Minibinder mutants against a Sphingomonas copper(I)-binding protein

Target, the Sphingomonas copper(I)-binding protein: MMKRLVPLALLLVAACSGRSGLDVVSVEDAWVRLPAIAGRPGAGYFTLTGGKAPTRLVAVESTSAARIELHESMGAGGMAGMSGMRPLTQVNVPPGAPVPFRPGGNHAMIFGIKPEVQPGGRMPLSFRFADGSRVEAEAQVIGAGDPAP

Starting binder: EEEEDWEDYYFVATADKDYASPIIDFIFDMLNNGELPENIPGFEYIEESEFPFTDTYKGKGAEANFKLEEVSEDGDKIYLKVRRRKKKQ

Folding the sequences together gives this model.
């Protein structure tokens, strides 16, 4: 009866350790449009996927930019027009749910993008959460007139 | 590419000029979904003769169906020239 012993307990441990790596927030599909006009901010997009616990995104930072601000859509439903954009100080990230930043919706405004950041390159983004955690991503960079990824 | 295969659209948005990049993305997202920007407060079509040809930006990027040609700004106005590839019948 030696077997029911260790293997059964190991099987339970193996089942638990087979859980996904989604215990923390992940960031996917990050990309940045460079500004068409020198001195203006670029726009950044990404999808957050919540981990097991609810959290909040509180900042996005980059060593290749001076400042990043989070902004909400151009109004209710993205069709309310140009007067609907306003700053966000934080973004709720529910467990297991995607939180998209995409054209016509929420976006990052990226100020002071360094000249080394060029179309076809990458831009590092650091995502800071209310629990003190950080997630790093490399954003695909497109020029002002390039098609979105 | 033949000139007859493209349509020119001229737009003006009344917005803070820091919003130019997200406005461009909004327009491209609509165009990619087969929509034209219509009935959007603060966003108007204009004629070519009303477009200020300044040296703010002149894009030469190649695109499959849409192409950002020019961006200009003046005060609280952001002017955009976009080319759309005509659909073959």
């Amino acid at each position: 009866m030696m077997k029911r012993l260790v293997p059964l307990a190991l099987l339970l441990v193996a089942a638990c350790s087979g859980r996904s790596g989604l215990d923390v927030v992940s960031v996917e599909d990050a990309w940045v449009r460079l500004p068409a006009i020198a001195g203006r901010p670029g726009a950044g997009y990404f999808t957050l996927t919540g981990g097991k616990a609810p959290t909040r995104l509180v900042a996005v930072e980059s060593t290749s930019a001076a400042r990043i601000e989070l902004h909400e859509s151009m109004g209710a439903g993205g069709m309310a027009g140009m007067s609907g954009m306003r700053p966000l100080t934080q973004v709720n990230v529910p467990p297991g749910a995607p939180v998209p930043f995409r054209p016509g919706g929420n976006h990052a405004m990226i100020f002071g993008i360094k000249p080394e950041v060029q179309p076809g390159g990458r831009m590092p983004l650091s995502f800071r959460f209310a629990d003190g955690s950080r997630v790093e991503a490399e954003a695909q960079v497109i020029g002002a007139g390039d098609p979105a990824p | 590419e033949e000139e007859e295969d493209w349509e020119d659209y001229y737009f003006v948005a009344t917005a803070d000029k820091d919003y130019a990049s997200p406005i461009i993305d909004f327009i491209f997202d609509m165009l990619n979904n087969g929509e034209l920007p219509e009935n959007i407060p603060g966003f108007e079509y204009i004629e070519e003769s009303e477009f200020p040809f300044t040296d703010t930006y002149k894009g030469k990027g190649a695109e499959a169906n849409f192409k950002l040609e020019e961006v200009s700004e003046d005060g609280d106005k952001i002017y955009l020239k976009v080319r759309r590839r005509k659909k073959k019948q």

All structures and binding outcomes here were estimated by computation, and none has been measured.

1. With S21V+F43V, the modelled complex seemed more tightly bound, and the mutant became the incumbent. In the binder's first helix, Ser21 had hydrogen-bonded to the backbone of target Pro41 and touched Gly42 and Ala43. Val21 gave up that bond but kept the packing and extended it to target Arg33 and Pro35, suggesting that this patch suited a small nonpolar group. In a binder loop, Val43 lost the contact Phe43 had made with target Met82. Neither mutation was tested alone.

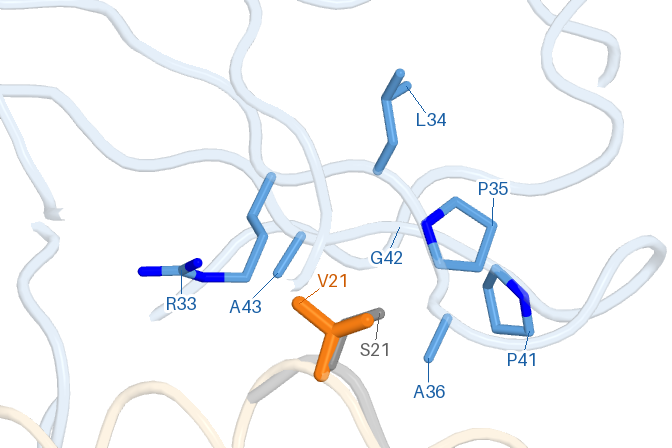
S21V, with the old side chain in gray, the new one in orange and target residues including Arg33, Pro35, Gly42 and Ala43 in blue. These views use one predicted model apiece and draw its polar contacts as dashes; the text follows the consensus of the predictions, so the two can differ.

2. When A15H+D18V was introduced, the predicted verdict for binding was severe impairment. Binder loop position 15 had no steady target contact as either residue. In helix 1, Val18 kept Asp18's contact with target Pro41 and added Phe111. The contacts did not explain the loss, though valine's low helix propensity may have contributed.

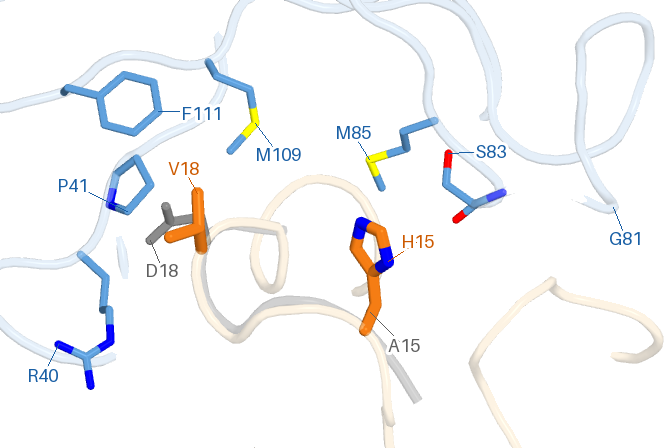
A15H+D18V beside target Arg40, Pro41, Met109 and Phe111.

3. As a variant of the incumbent, V21S+L68F was predicted to be a much weaker binder. The restored Ser21 hydrogen-bonded to the backbone of target Ala36 but lost valine's packing against Arg33, Pro35 and Ala43. In binder strand 3, Leu68 had rested on target Ala144 and Gly145, whereas Phe68 lay against Ala36 and Ile37. Binder Tyr57 and Val71 both lost Ala36, perhaps crowded out by the ring. A new salt bridge from binder Asp18 to target Arg40 evidently did not compensate.

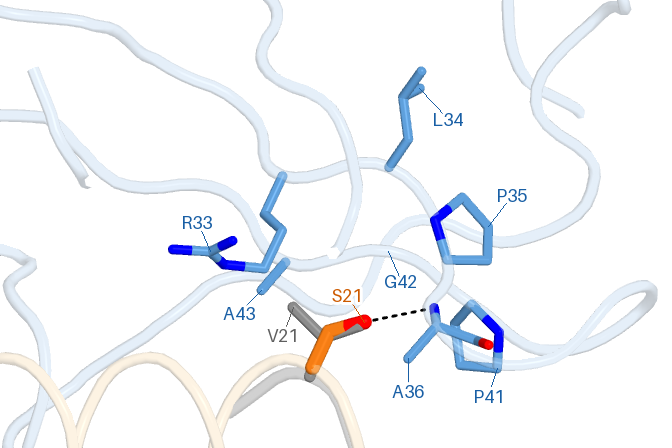
V21S beside target Arg33, Pro35, Ala36, Gly42 and Ala43.

4. Introduced into helix 1, D18K+P22H gave a lower predicted affinity. Lys18 kept the contact with target Pro41 and added Met109, but brought positive charge to the neighborhood of target Arg40. Pro22 had packed against target Ala43 and His107. His22 kept His107, traded Ala43 for Met85 and hydrogen-bonded to Tyr45. The charge reversal or histidine's bulk may have outweighed these additions.

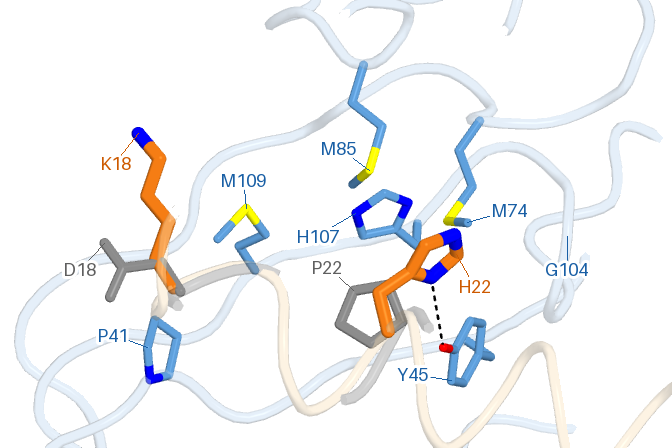
D18K+P22H beside target Pro41, Tyr45, Met85, His107 and Met109.

5. The V43N+L68H mutant looked like a large step backward in the predictions. Binder position 43 still made no steady contact. His68, like Phe68, left target Ala144 and Gly145 for Ala36 and Ile37, and the pose shifted. Binder Val71 again lost target Ala36, and binder Ala64 again lost target Pro147. The repeated pattern suggested that a ring at position 68 disturbed the seating of the strands.

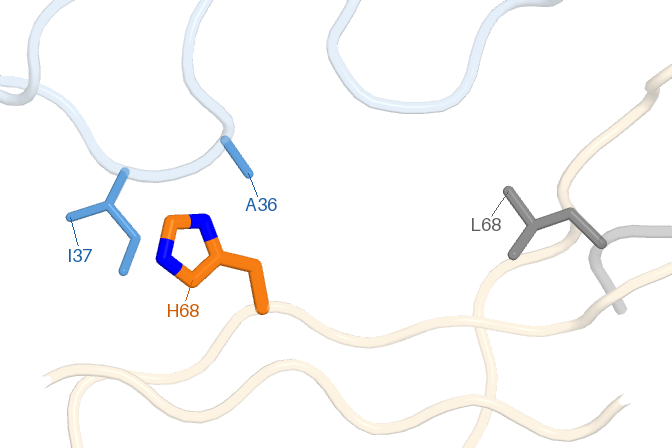
L68H beside target Ala36 and Ile37, with the old binder laid onto the new pose.

6. Set against the incumbent, D25M+E73W was predicted to fall far short. No reliable binding arrangement emerged. In helix 1, Asp25 had formed a salt bridge with target Arg33, hydrogen-bonded to Tyr45 and packed against Trp31 and Pro103. In strand 3, Glu73 had paired with target Arg40 and touched Ile37. Neither replacement carried a charge, so removing both salt bridges at once was a likely cause.

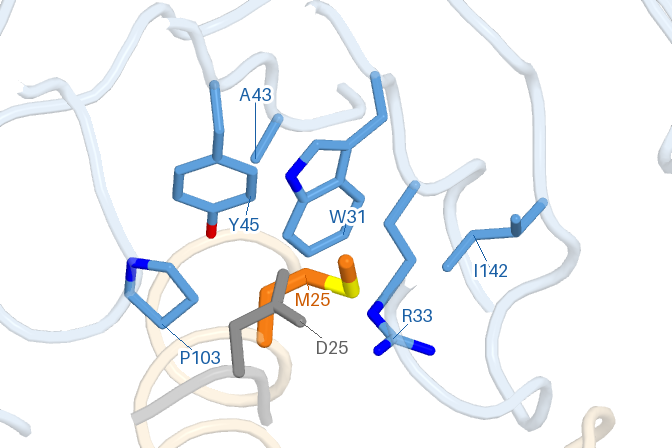
D25M beside target Trp31, Arg33, Tyr45 and Pro103, with the mutant laid onto the earlier design's pose.

7. With F28L+Y57D, the modelled complex seemed far more loosely bound. Phe28 in helix 1 had leaned on target Arg33, which Leu28 only grazed. In strand 2, Tyr57 had packed against target Ala36 and Ala144 and hydrogen-bonded to the Gly145 backbone, whereas Asp57 touched only Ile37. A short, charged side chain was probably a poor substitute for an aromatic ring on this nonpolar surface.

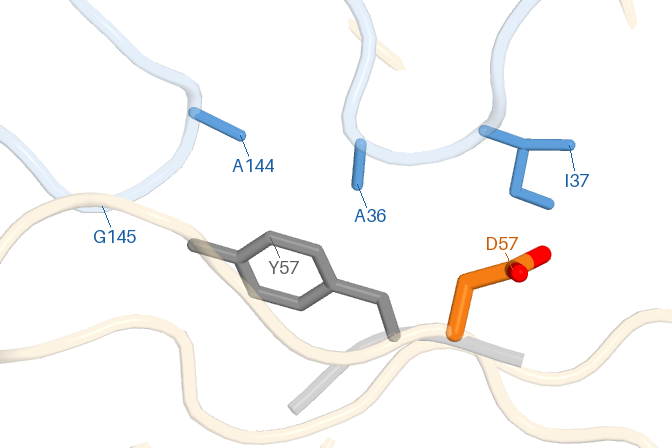
Y57D beside target Ala36, Ile37, Ala144 and Gly145.

8. Once Y19V+V21H was introduced, the computed verdict was a steep drop in binding. The mutant could not be placed on the target with confidence. In helix 1, Tyr19 had lain against target His71, Met85 and Met109, and Val21 had sat close against Gly42 and Ala43. Valine was probably too short to cover the first patch, and histidine may have been too large for the second.

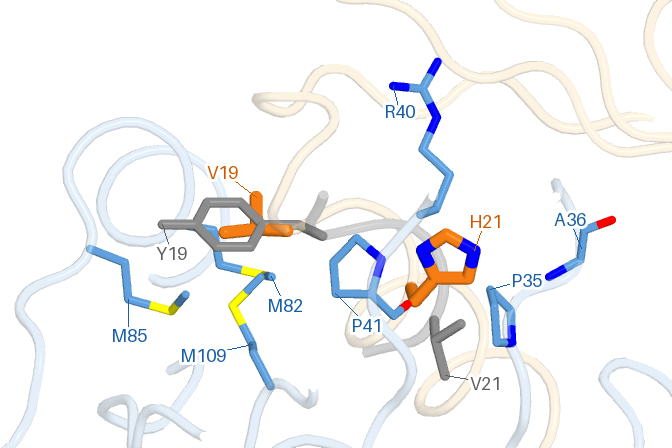
Y19V+V21H beside target Pro35, Ala36, Met85 and Met109.

9. As a variant of the incumbent, D25E+F28L was expected to bind far more weakly. Glu25 preserved the salt bridge with target Arg33 but lost the hydrogen bond to Tyr45 and the contact with Trp31. Leu28 again only brushed Arg33. Charge alone may therefore have been insufficient at position 25, where aspartate's shorter reach had served both polar partners.

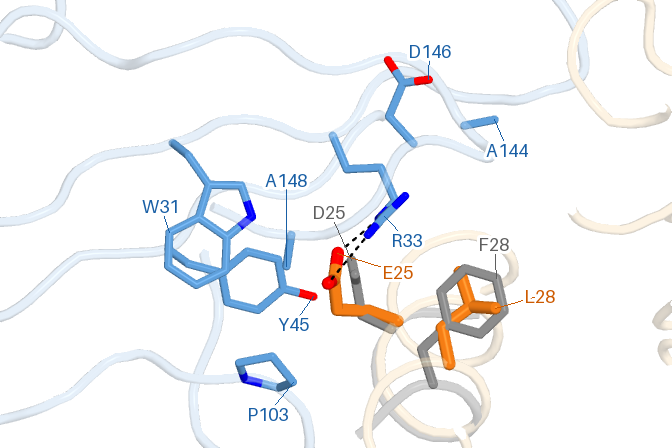
D25E+F28L beside target Trp31, Arg33, Tyr45 and Pro103.

10. Introduced into the binder, Y19V+G42N compromised the predicted affinity. Val19 still reached target Met85 and Met109 but lost His71. In a binder loop, Gly42 had only skimmed target Ala80, while Asn42 packed against Gly81 and hydrogen-bonded to its backbone. That bond may not have repaid the loss of the tyrosine ring. The milder decline than in mutant 8 hinted that His21 had added to the damage there.

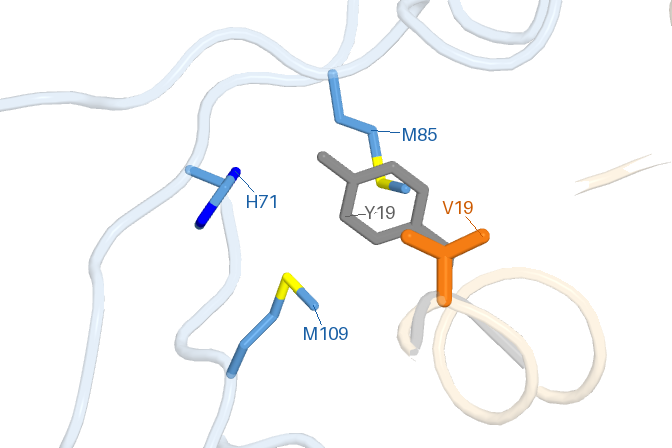
Y19V beside target His71, Met85 and Met109.

11. The F28L+P41A mutant looked like a step backward by computation. Leu28 once more loosened the contact with target Arg33. In a binder loop, Pro41 had made a glancing contact with target Gly78, and Ala41 made similarly faint ones with Ala80, Gly81 and Met82. These small differences explained little, although removing proline might have made the loop more flexible.

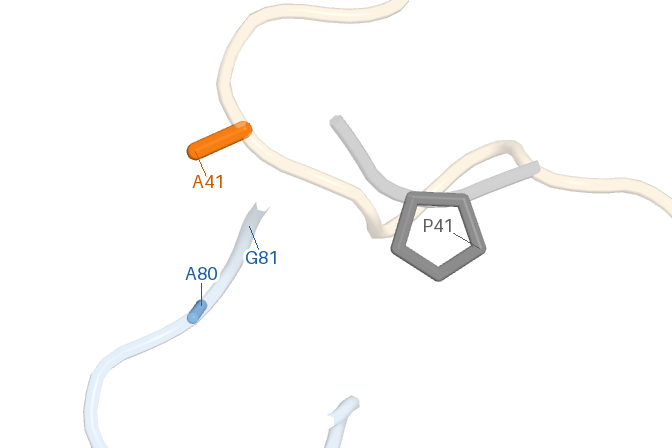
P41A beside target Ala80 and Gly81, with the old binder laid onto the new pose.

12. Compared with the incumbent, G59L+A62P was predicted to bind better, and it took over that role. In strand 2, Gly59 had made no steady contact, whereas Leu59 packed against target Gly145. In the following loop, Pro62 gave up Ala62's faint contacts with target Gly145, Asp146 and Pro147. The pose shifted, and binder Lys60 gained a backbone hydrogen bond with target Gly145 and a salt bridge with Asp146, while binder Phe28 largely let go of target Arg33. Added nonpolar surface and a stiffer loop may both have helped.

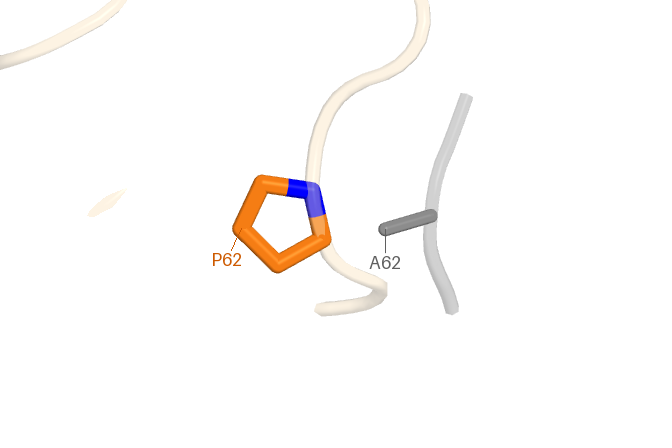
A62P, with the old binder laid onto the new pose and no target residue close enough to be drawn.

13. With P22V+K60S, the modelled complex seemed more loosely bound. In helix 1, Val22 kept target His107 but exchanged Pro22's contacts with Met85 and Met109 for Met82. In the loop, Ser60 lost all of Lys60's interactions with target Gly145 and Asp146. Binder Val21 also lost target Pro35. Either mutation could have been responsible, as both disturbed existing contacts.

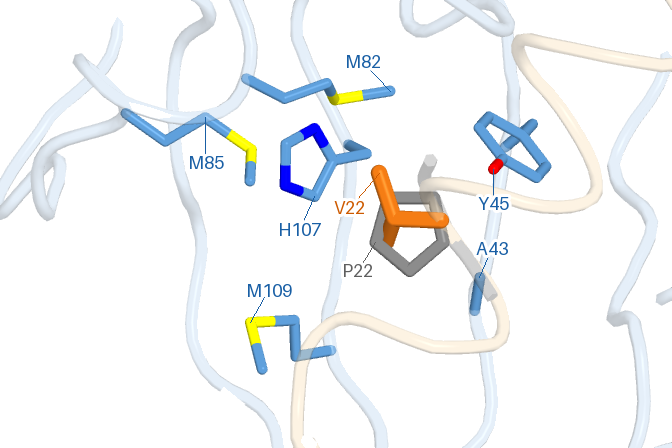
P22V beside target Met82, Met85, His107 and Met109.

14. When K17W+E73F was introduced, the predicted verdict was a major loss of binding. No dependable docking was found. Lys17 in helix 1 had packed against target Arg40, and Glu73 in strand 3 had formed a salt bridge with it. Two bulky aromatics may have crowded this arginine while depriving it of its acidic partner, which mutant 6 had also removed.

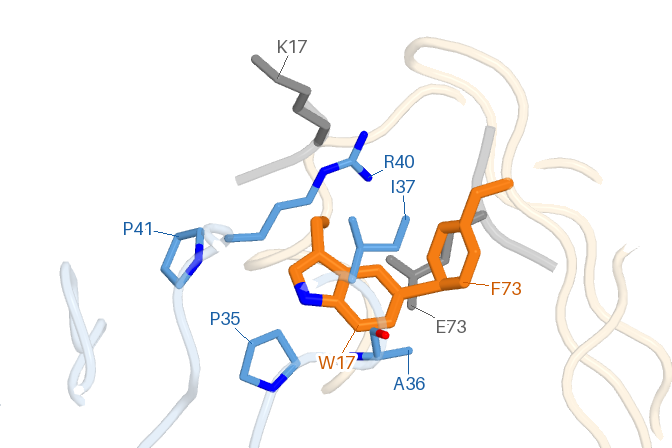
K17W+E73F beside target Ile37, Arg40 and Pro41, with the mutant laid onto the earlier design's pose.

15. As a variant of the incumbent, F28L+F51V was predicted to be a stronger binder, and it was carried forward. By now Phe28 only grazed target Arg33, Pro147 and Ala148, and Leu28 kept a light touch on Arg33. Binder loop position 51 had no steady contact before or after. Binder Ile24 gained packing against target Arg33, and binder Asp25 against target Trp31. Binder Tyr57 moved from target Ala36 and Ala144 to Ile37, and binder Lys60 lost its backbone hydrogen bond. The mutated residues' own contacts did not explain the gain. The earlier declines with F28L may have come from its partner mutations, or from a pose in which the ring mattered more.

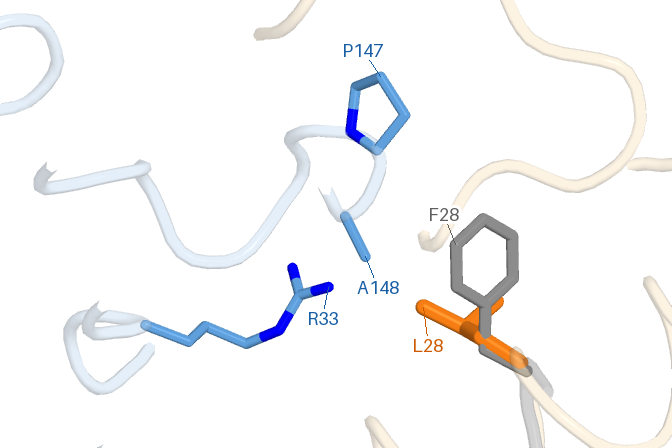
F28L beside target Arg33, Pro147 and Ala148.

16. Introduced into the binder, Y19S+E73D sharply reduced the predicted affinity. In helix 1, Ser19 lost target His71 and scarcely reached Met85 and Met109. In strand 3, Asp73 kept the salt bridge with target Arg40 but lost Ile37. Both shorter side chains gave up packing, and the result agreed with the Y19V mutants in suggesting that position 19 needed bulk.

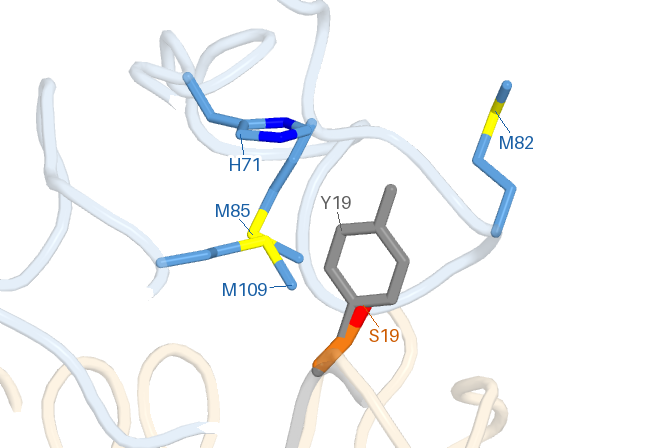
Y19S beside target His71, Met82, Met85 and Met109.

The best design was mutant 15, which carried S21V+F28L+F43V+F51V+G59L+A62P and was predicted, with a confidently modelled interface, to bind far better than the starting binder.

Final binder: EEEEDWEDYYFVATADKDYAVPIIDFILDMLNNGELPENIPGVEYIEESEVPFTDTYKLKGPEANFKLEEVSEDGDKIYLKVRRRKKKQ

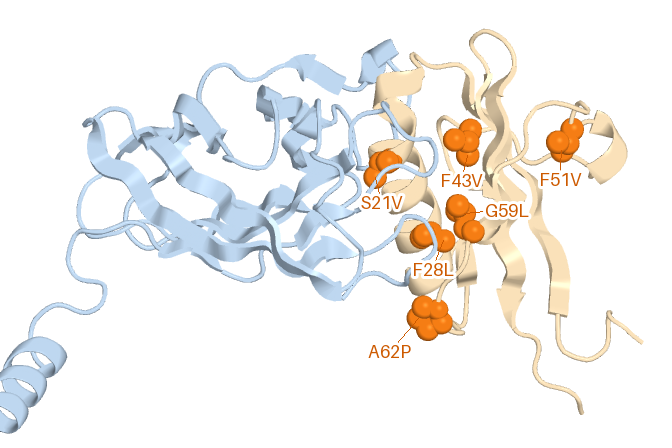
The final complex, with the target in pale blue, the binder in pale orange and the side chains that differ from the start as orange spheres.

The predictions favored an interface built on binder helix 1. It called for a large aromatic such as Tyr19 against target His71, Met85 and Met109, a small nonpolar Val21 over target Pro35, Gly42 and Ala43, and a compact Pro22 beside target His107. Each of the target's two interface arginines had an acidic partner. Binder Asp25 engaged Arg33 while hydrogen-bonding to target Tyr45, and binder Glu73 engaged Arg40 while packing against target Ile37. On the binder's strands, Tyr57, Leu59 and Val71 supplied nonpolar cover for target Ala36, Ile37, Ala144 and Gly145, and Pro62 lay against target Asp146 and Pro147 in the final model.

The predictions disfavored mutants that shrank binder Tyr19 or Tyr57, put a ring at position 68, replaced Asp18 or Pro22, or changed the charge or length of Asp25 or Glu73. An added hydrogen bond or salt bridge was often not enough when existing packing was lost. Because every mutant carried two mutations, these preferences remained inferences, best supported where different pairs agreed.